# Designing a nanobody against dihydroneopterin aldolase

Target, dihydroneopterin aldolase from Alphaproteobacteria: MADTQTISLSDIPVRLALGVPEAERARLQDVLVSLSLTVEAPPSPTRDDLAQTIDYDAIIHFLHDGLPAEGPIQLIETVADRIAAFVLSLSARIEAVEVRVKKPSVLAAPAMVSVSLTRHADPARRRQGLSIAEGGR

Starting nanobody, numbered sequentially along its chain: QVQLVESGGGLVQPGGSLRLSCVDSRSIAGYLFMNWYRQAPGKERELVAALFSGGSTYYADSVKGRFTISRDNAKNTVYLQMRDLKPEDTAVYYCNLADLATGRRLPWGQGTQVTVSS

In silico complex, binder last:
Amino acid sequence: MADTQTISLSDIPVRLALGVPEAERARLQDVLVSLSLTVEAPPSPTRDDLAQTIDYDAIIHFLHDGLPAEGPIQLIETVADRIAAFVLSLSARIEAVEVRVKKPSVLAAPAMVSVSLTRHADPARRRQGLSIAEGGR
Amino acid sequence: QVQLVESGGGLVQPGGSLRLSCVDSRSIAGYLFMNWYRQAPGKERELVAALFSGGSTYYADSVKGRFTISRDNAKNTVYLQMRDLKPEDTAVYYCNLADLATGRRLPWGQGTQVTVSS
Repeated sequence: MADTQTISLSDIPVRLALGVPEAERARLQDVLVSLSLTVEAPPSPTRDDLAQTIDYDAIIHFLHDGLPAEGPIQLIETVADRIAAFVLSLSARIEAVEVRVKKPSVLAAPAMVSVSLTRHADPARRRQGLSIAEGGR
Repeated sequence: QVQLVESGGGLVQPGGSLRLSCVDSRSIAGYLFMNWYRQAPGKERELVAALFSGGSTYYADSVKGRFTISRDNAKNTVYLQMRDLKPEDTAVYYCNLADLATGRRLPWGQGTQVTVSS
């Protein structure tokens, strides 16, 4: 079995114009974004080398500046799709990303409405799945 | 068929300048992001610069102040202006973009080689 690492970024606040009702989209909301990246692990001992890590600053910049500048979004699922597309673009070592977007609820008790999306690099680049029918390992 | 075509690479001396171009053969009407990446020999592909649909930009620390990403909407072209080039900038440079409607990335192009040597 190939070794993998899971890298997690949790509850990143992102200000978005989000919601199906027009009144909800008319204002910025704080949503929480969490990411779990499944990354191919190097076979050697870990080196203290920035060239071997994922560019987390790029992710934060996209979430804080890039994504919000696209204007209002209706569906929380669309937010997750867009984040996954950017994250998967950062490195070939990223095999999958799980994106969780949590939107604050107006319910009487504190509650969050959320979507969780797992996107594999395979949907865009399915060499293993298309060329060789190998099962689990 | 959708293809990205990178051009403008070449051999340049340290301190020199190049402008890379990326043309989308299909002329995508909208994009979520347009990025430049590079891959040096023996290294993984890394993000160098990003241009987001709202106009904001991102640069890797290694190129800040030296590289500028921009676009010409009339030509459906994204540029990477590189100044004060250094030997460590030697790599194959690729552009990539994500379709705004789907959020999915287009296939990689062939890239353009940049070589910085004295």

All structures and binding outcomes here are computed predictions, with no affinity measurements behind them.

## The CDR1 side chains

Is the L32Q variant a stronger binder than the current lead, which is the starting design?

Prediction: No, weaker. The binder's L32, in CDR1, rests against target F62, E70 and R82. With glutamine there, no reliable pose emerges. Leucine probably suits the phenyl ring and the hydrocarbon stems of the charged residues better than a polar amide does.

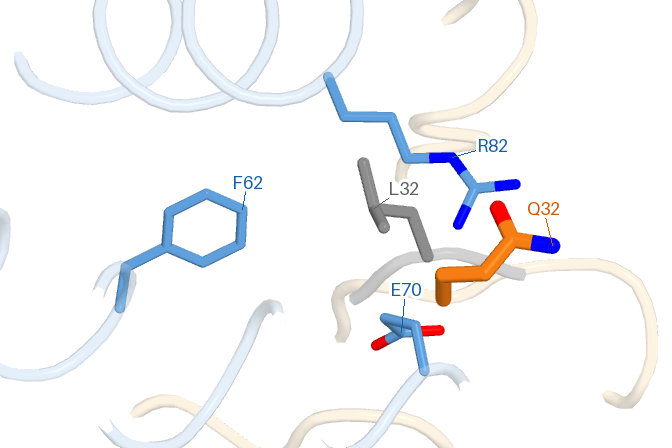
L32Q beside target F62, E70 and R82, with the old side chain in gray, the new one in orange and target residues in blue. In every panel, a dashed line is a polar contact in that particular model; the discussion ignores those that don't recur across predictions.

Does F33I, next door in CDR1, make this a better or a worse binder?

Prediction: A worse binder. F33 lies against A85, F86 and S89 on a target helix, whereas the isoleucine variant cannot be placed with confidence. Both side chains are hydrophobic, so the site seems to need the reach or flat shape of the ring too.

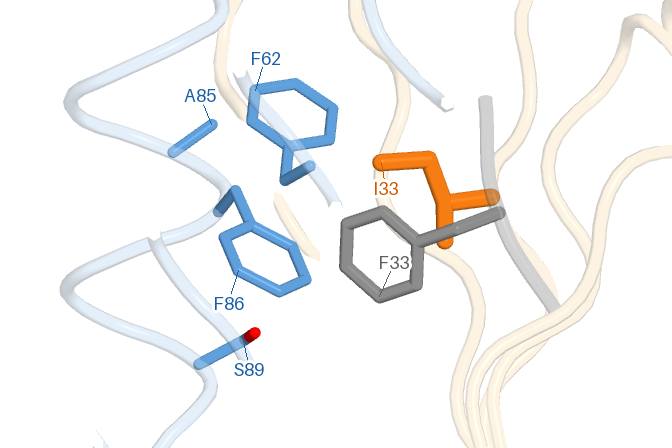
F33I with target F62, A85, F86 and S89.

## CDR2 and the helix around target H61

Does T57P in CDR2 leave the nanobody binding better or worse than the current lead?

Prediction: Better. T57 makes a backbone hydrogen bond to target H61, which proline only grazes in this model. However, the binder's S56 gains a backbone hydrogen bond to H61 and a hydrogen bond to target D65, while framework E44 loses its bond to target S91. Proline restricts the backbone and may hold S56 in a favorable position. T57P is carried forward.

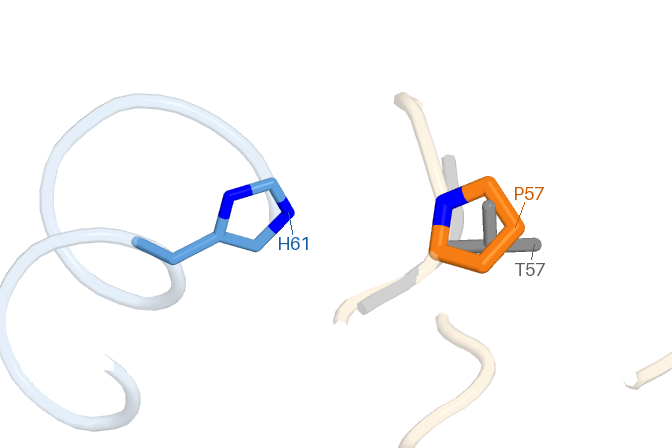
T57P with target H61.

In a word or two, what does the neighboring mutation S56H do to binding?

Prediction: Steep decline. In the current lead, S56 hydrogen-bonds through its backbone to target H61 and D65, with a further bond to D65. The histidine variant has no dependable pose. A small hydroxyl side chain probably lets CDR2 approach the helix more closely than a ring allows.

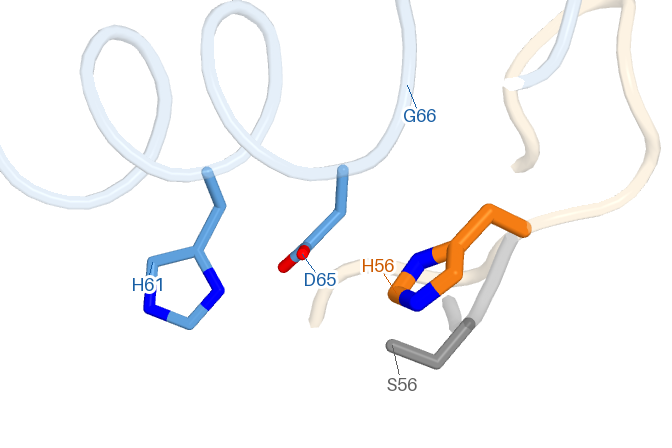
S56H with target H61, D65 and G66.

True or false: does Y58L, also in CDR2, strengthen binding?

Prediction: False; binding gets much weaker. Y58 hydrogen-bonds to target D55 and lies across D55, D57, A58 and H61. Leucine yields no convincing complex. It offers neither a flat ring nor a polar group, and either loss could be responsible.

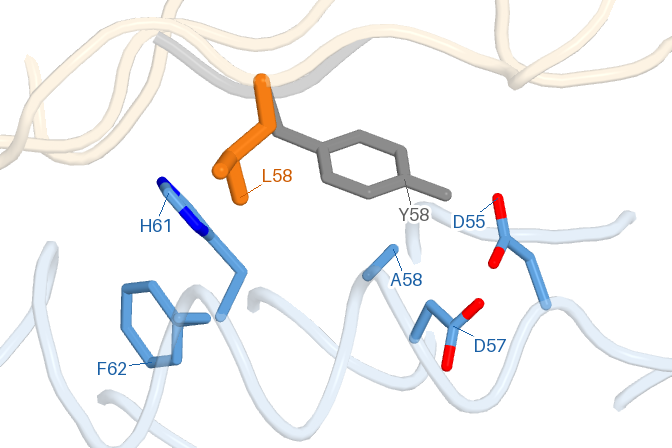
Y58L, laid onto the earlier design's pose, with target D55, D57, A58, H61 and F62.

## Around target E70 and F86

Is the L100R variant, altered in CDR3, a stronger binder than the current lead?

Prediction: Yes, much stronger. L100 hardly reaches target E70 and R82, but arginine forms a salt bridge with E70. That pairing apparently outweighs the nearby positive charge of R82. Elsewhere, the binder's A50 settles against target F86, and its R104 comes near the similarly charged target R119. L100R joins T57P in the current lead.

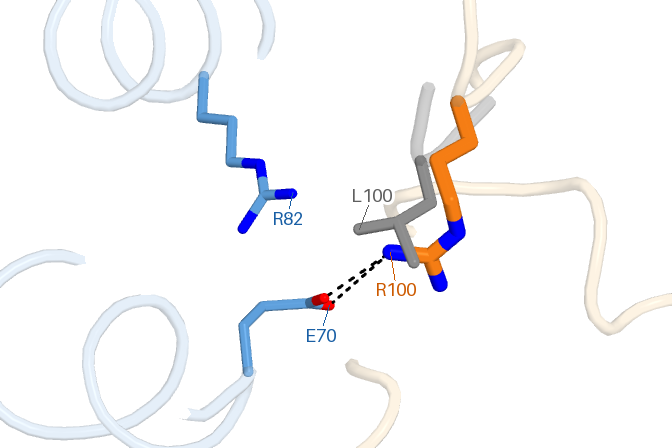
L100R with target E70 and R82.

Does F52R in CDR2 turn this into a better or a worse binder?

Prediction: A far worse binder. F52 nestles among target H61, F62, G66 and F86, and with arginine the complex can no longer be modelled confidently. This largely aromatic patch probably favors a nonpolar ring and offers little to compensate a buried charge.

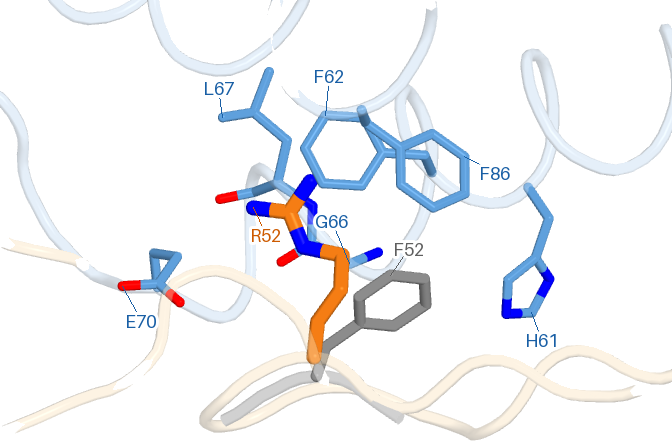
F52R, laid onto the earlier design's pose, with target H61, F62, G66, L67, E70 and F86.

Does F33D in CDR1 leave binding better or worse than in the current lead?

Prediction: Much worse. Where phenylalanine covers target A85, F86 and S89, aspartate merely brushes F86. The binder also loses the A50 contact with F86 and the N35 hydrogen bond to S89. Its Y37 rearranges on S89 and its E44 regains the bond to target S91, evidently without making up the difference. Together with F33I, this suggests that the site wants a broad, nonpolar ring.

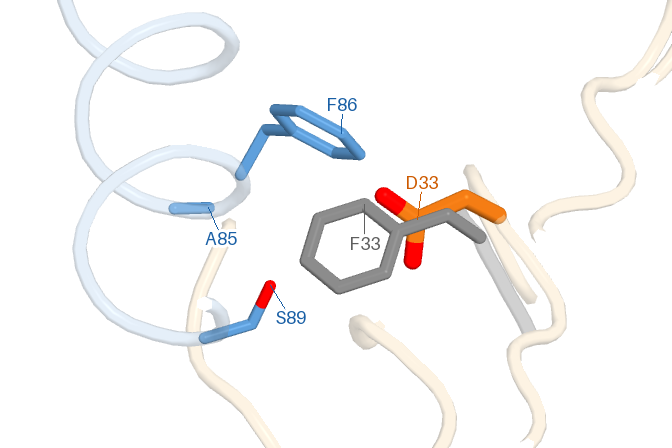
F33D with target A85, F86 and S89.

How would you sum up the effect of the CDR1 mutation L32R on binding?

Prediction: Sharp decline. L32 now rests on target R82 alone. Arginine touches both E70 and R82, forming a salt bridge with the former while sharing the latter's charge. The pose shifts, the binder's R100 and S53 lose their bonds to E70, and A50 leaves target F86. The new salt bridge appears to come at the expense of the existing one.

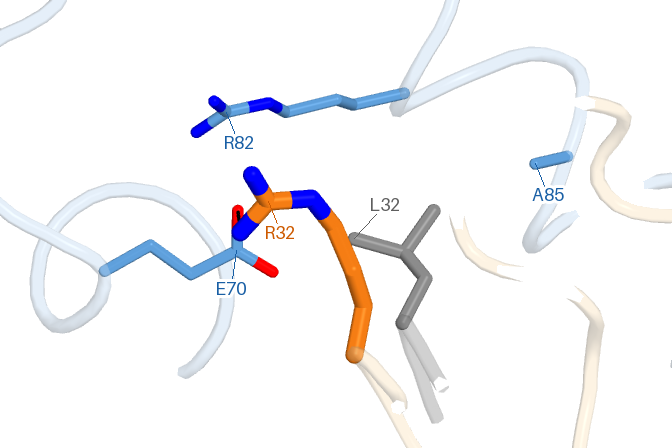
L32R with target E70, R82 and A85.

## CDR3 and the neighboring loops

True or false: does R105M in CDR3 strengthen binding?

Prediction: True, binding improves. Methionine keeps arginine's contact with target S89 and adds a backbone hydrogen bond to target R125, against which the binder's P107 now also rests. Removing a positive charge while keeping a slim, flexible chain may let CDR3 approach R125. The current lead becomes T57P/L100R/R105M.

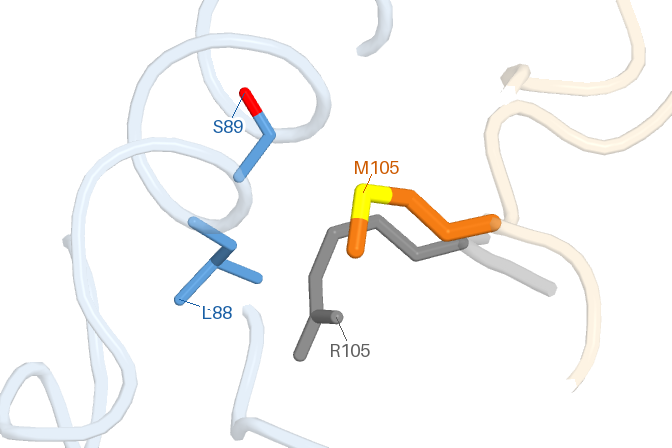
R105M with target L88 and S89.

Is the L32Y variant, altered in CDR1, a stronger binder than the current lead?

Prediction: No, weaker. Tyrosine retains leucine's contact with target R82, reaches A85 and hydrogen-bonds to D81, while the binder's P107 comes away from target R125. The contacts do not clearly explain the decline, and they show that an extra hydrogen bond need not help.

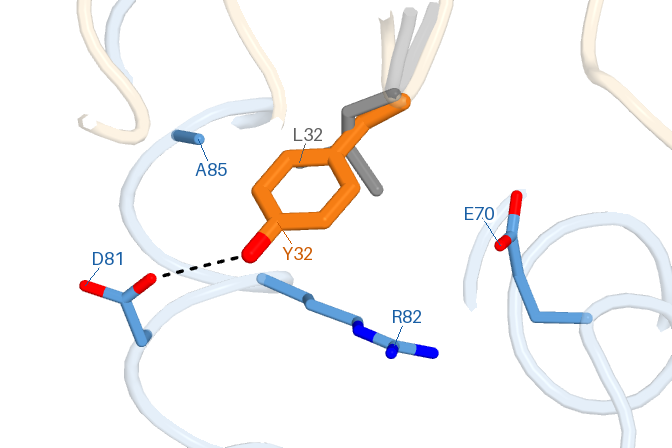
L32Y with target E70, D81, R82 and A85.

Does L32N at the same position give a better or a worse binder?

Prediction: A much worse binder. Asparagine gives up leucine's packing on target R82 and only skims it and E70. The nanobody shifts, breaking the salt bridge from R100 to target E70 and the contacts of A50 with target F86 and P107 with target R125. Glutamine, arginine, tyrosine and asparagine all fall short here, suggesting that a medium-sized, nonpolar side chain seats the loop best.

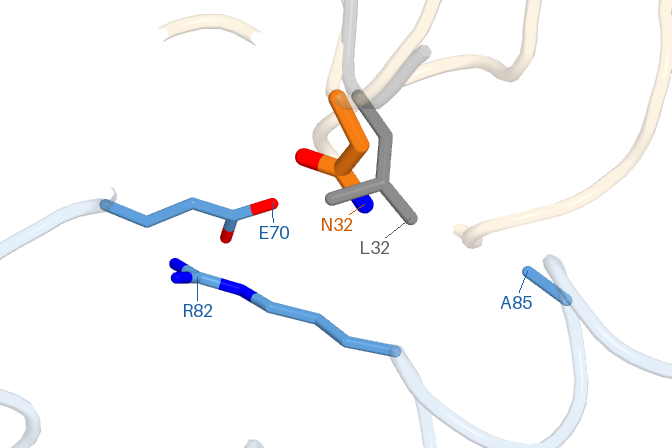
L32N with target E70, R82 and A85.

Does Y58H in CDR2 leave the nanobody binding better or worse?

Prediction: Neither; binding looks about equal. Histidine keeps the hydrogen bond to target D55 and still covers D57, A58 and H61, though it no longer packs against D55. The binder's S56 gains a hydrogen bond to target H61, and M105 replaces P107 against target R125. Set beside Y58L, this points to a need for a flat ring with a polar group. The current lead keeps tyrosine.

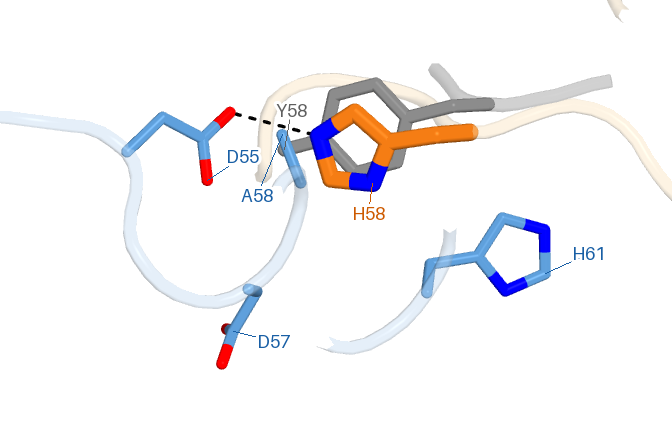
Y58H with target D55, D57, A58 and H61.

In a word or two, what is the binding consequence of G103V in CDR3?

Prediction: Essentially none. Glycine makes only glancing contact with target A85 and R119. Valine also comes near D81 and R82 but sits firmly on none of them, while the binder's L32 regains contact with target E70. The position seems peripheral enough to tolerate added bulk without profiting from it, and glycine stays.

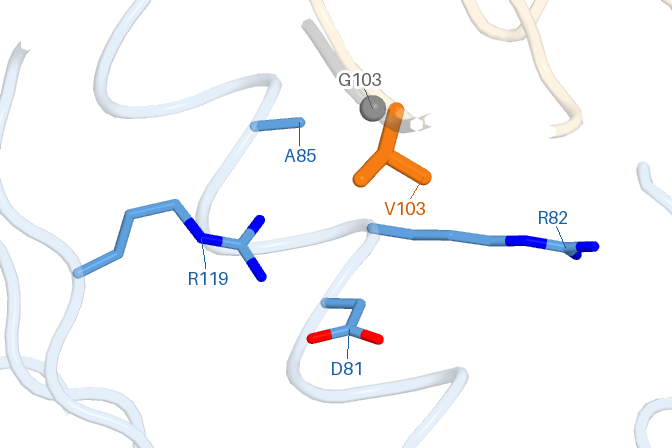
G103V with target D81, R82, A85 and R119.

True or false: does M105Y in CDR3 strengthen binding?

Prediction: False; binding gets weaker. Tyrosine hydrogen-bonds to target S89 and packs against S89 and R125, but methionine's backbone bond to R125 disappears and the pose shifts. The binder's F33 leaves target S89 and meets F62, N35 loses its bond to S89, and W108 replaces P107 on R125. Although uncharged like methionine, the rigid ring may be too bulky to preserve these neighboring contacts.

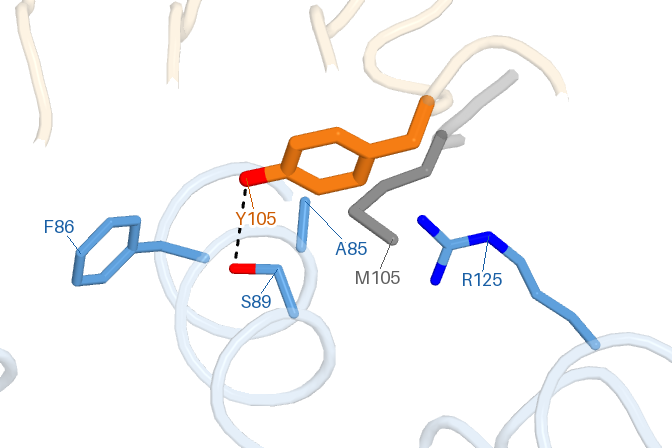
M105Y with target A85, F86, S89 and R125.

## What this target wants

The best design overall is T57P/L100R/R105M, which has a confidently modelled interface and is predicted to bind far better than the starting nanobody.

Its sequence: QVQLVESGGGLVQPGGSLRLSCVDSRSIAGYLFMNWYRQAPGKERELVAALFSGGSPYYADSVKGRFTISRDNAKNTVYLQMRDLKPEDTAVYYCNLADRATGRMLPWGQGTQVTVSS

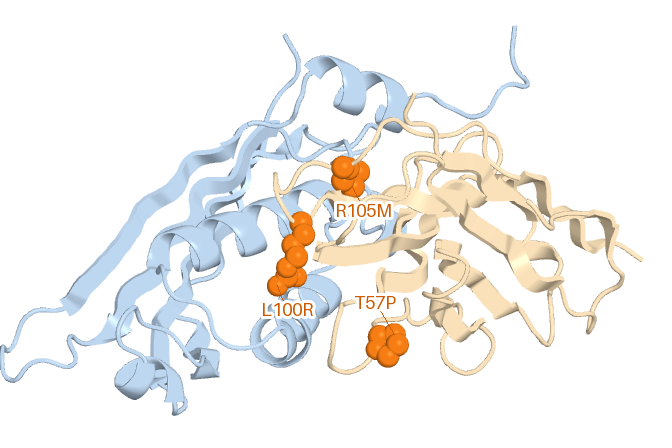
The whole final complex, with the target in pale blue, the binder in pale orange and the side chains that differ from the start as orange spheres.

The predictions favor an aromatic core, with the binder's F33 and F52 both meeting target F86. In CDR2, they favor a small serine at 56 facing target H61 and D65, proline at 57, and tyrosine or histidine at 58 reaching target D55. They also favor leucine at 32 against target R82, arginine at 100 paired with target E70, and a flexible, neutral methionine at 105 near target S89 and R125.

The predictions argue against charges at binder positions 33 and 52, aliphatic replacements for the rings at 33 and 58, and rings at 56 and 105. They also disfavor polar or bulky residues at 32, especially one that competes with the binder's R100 for target E70.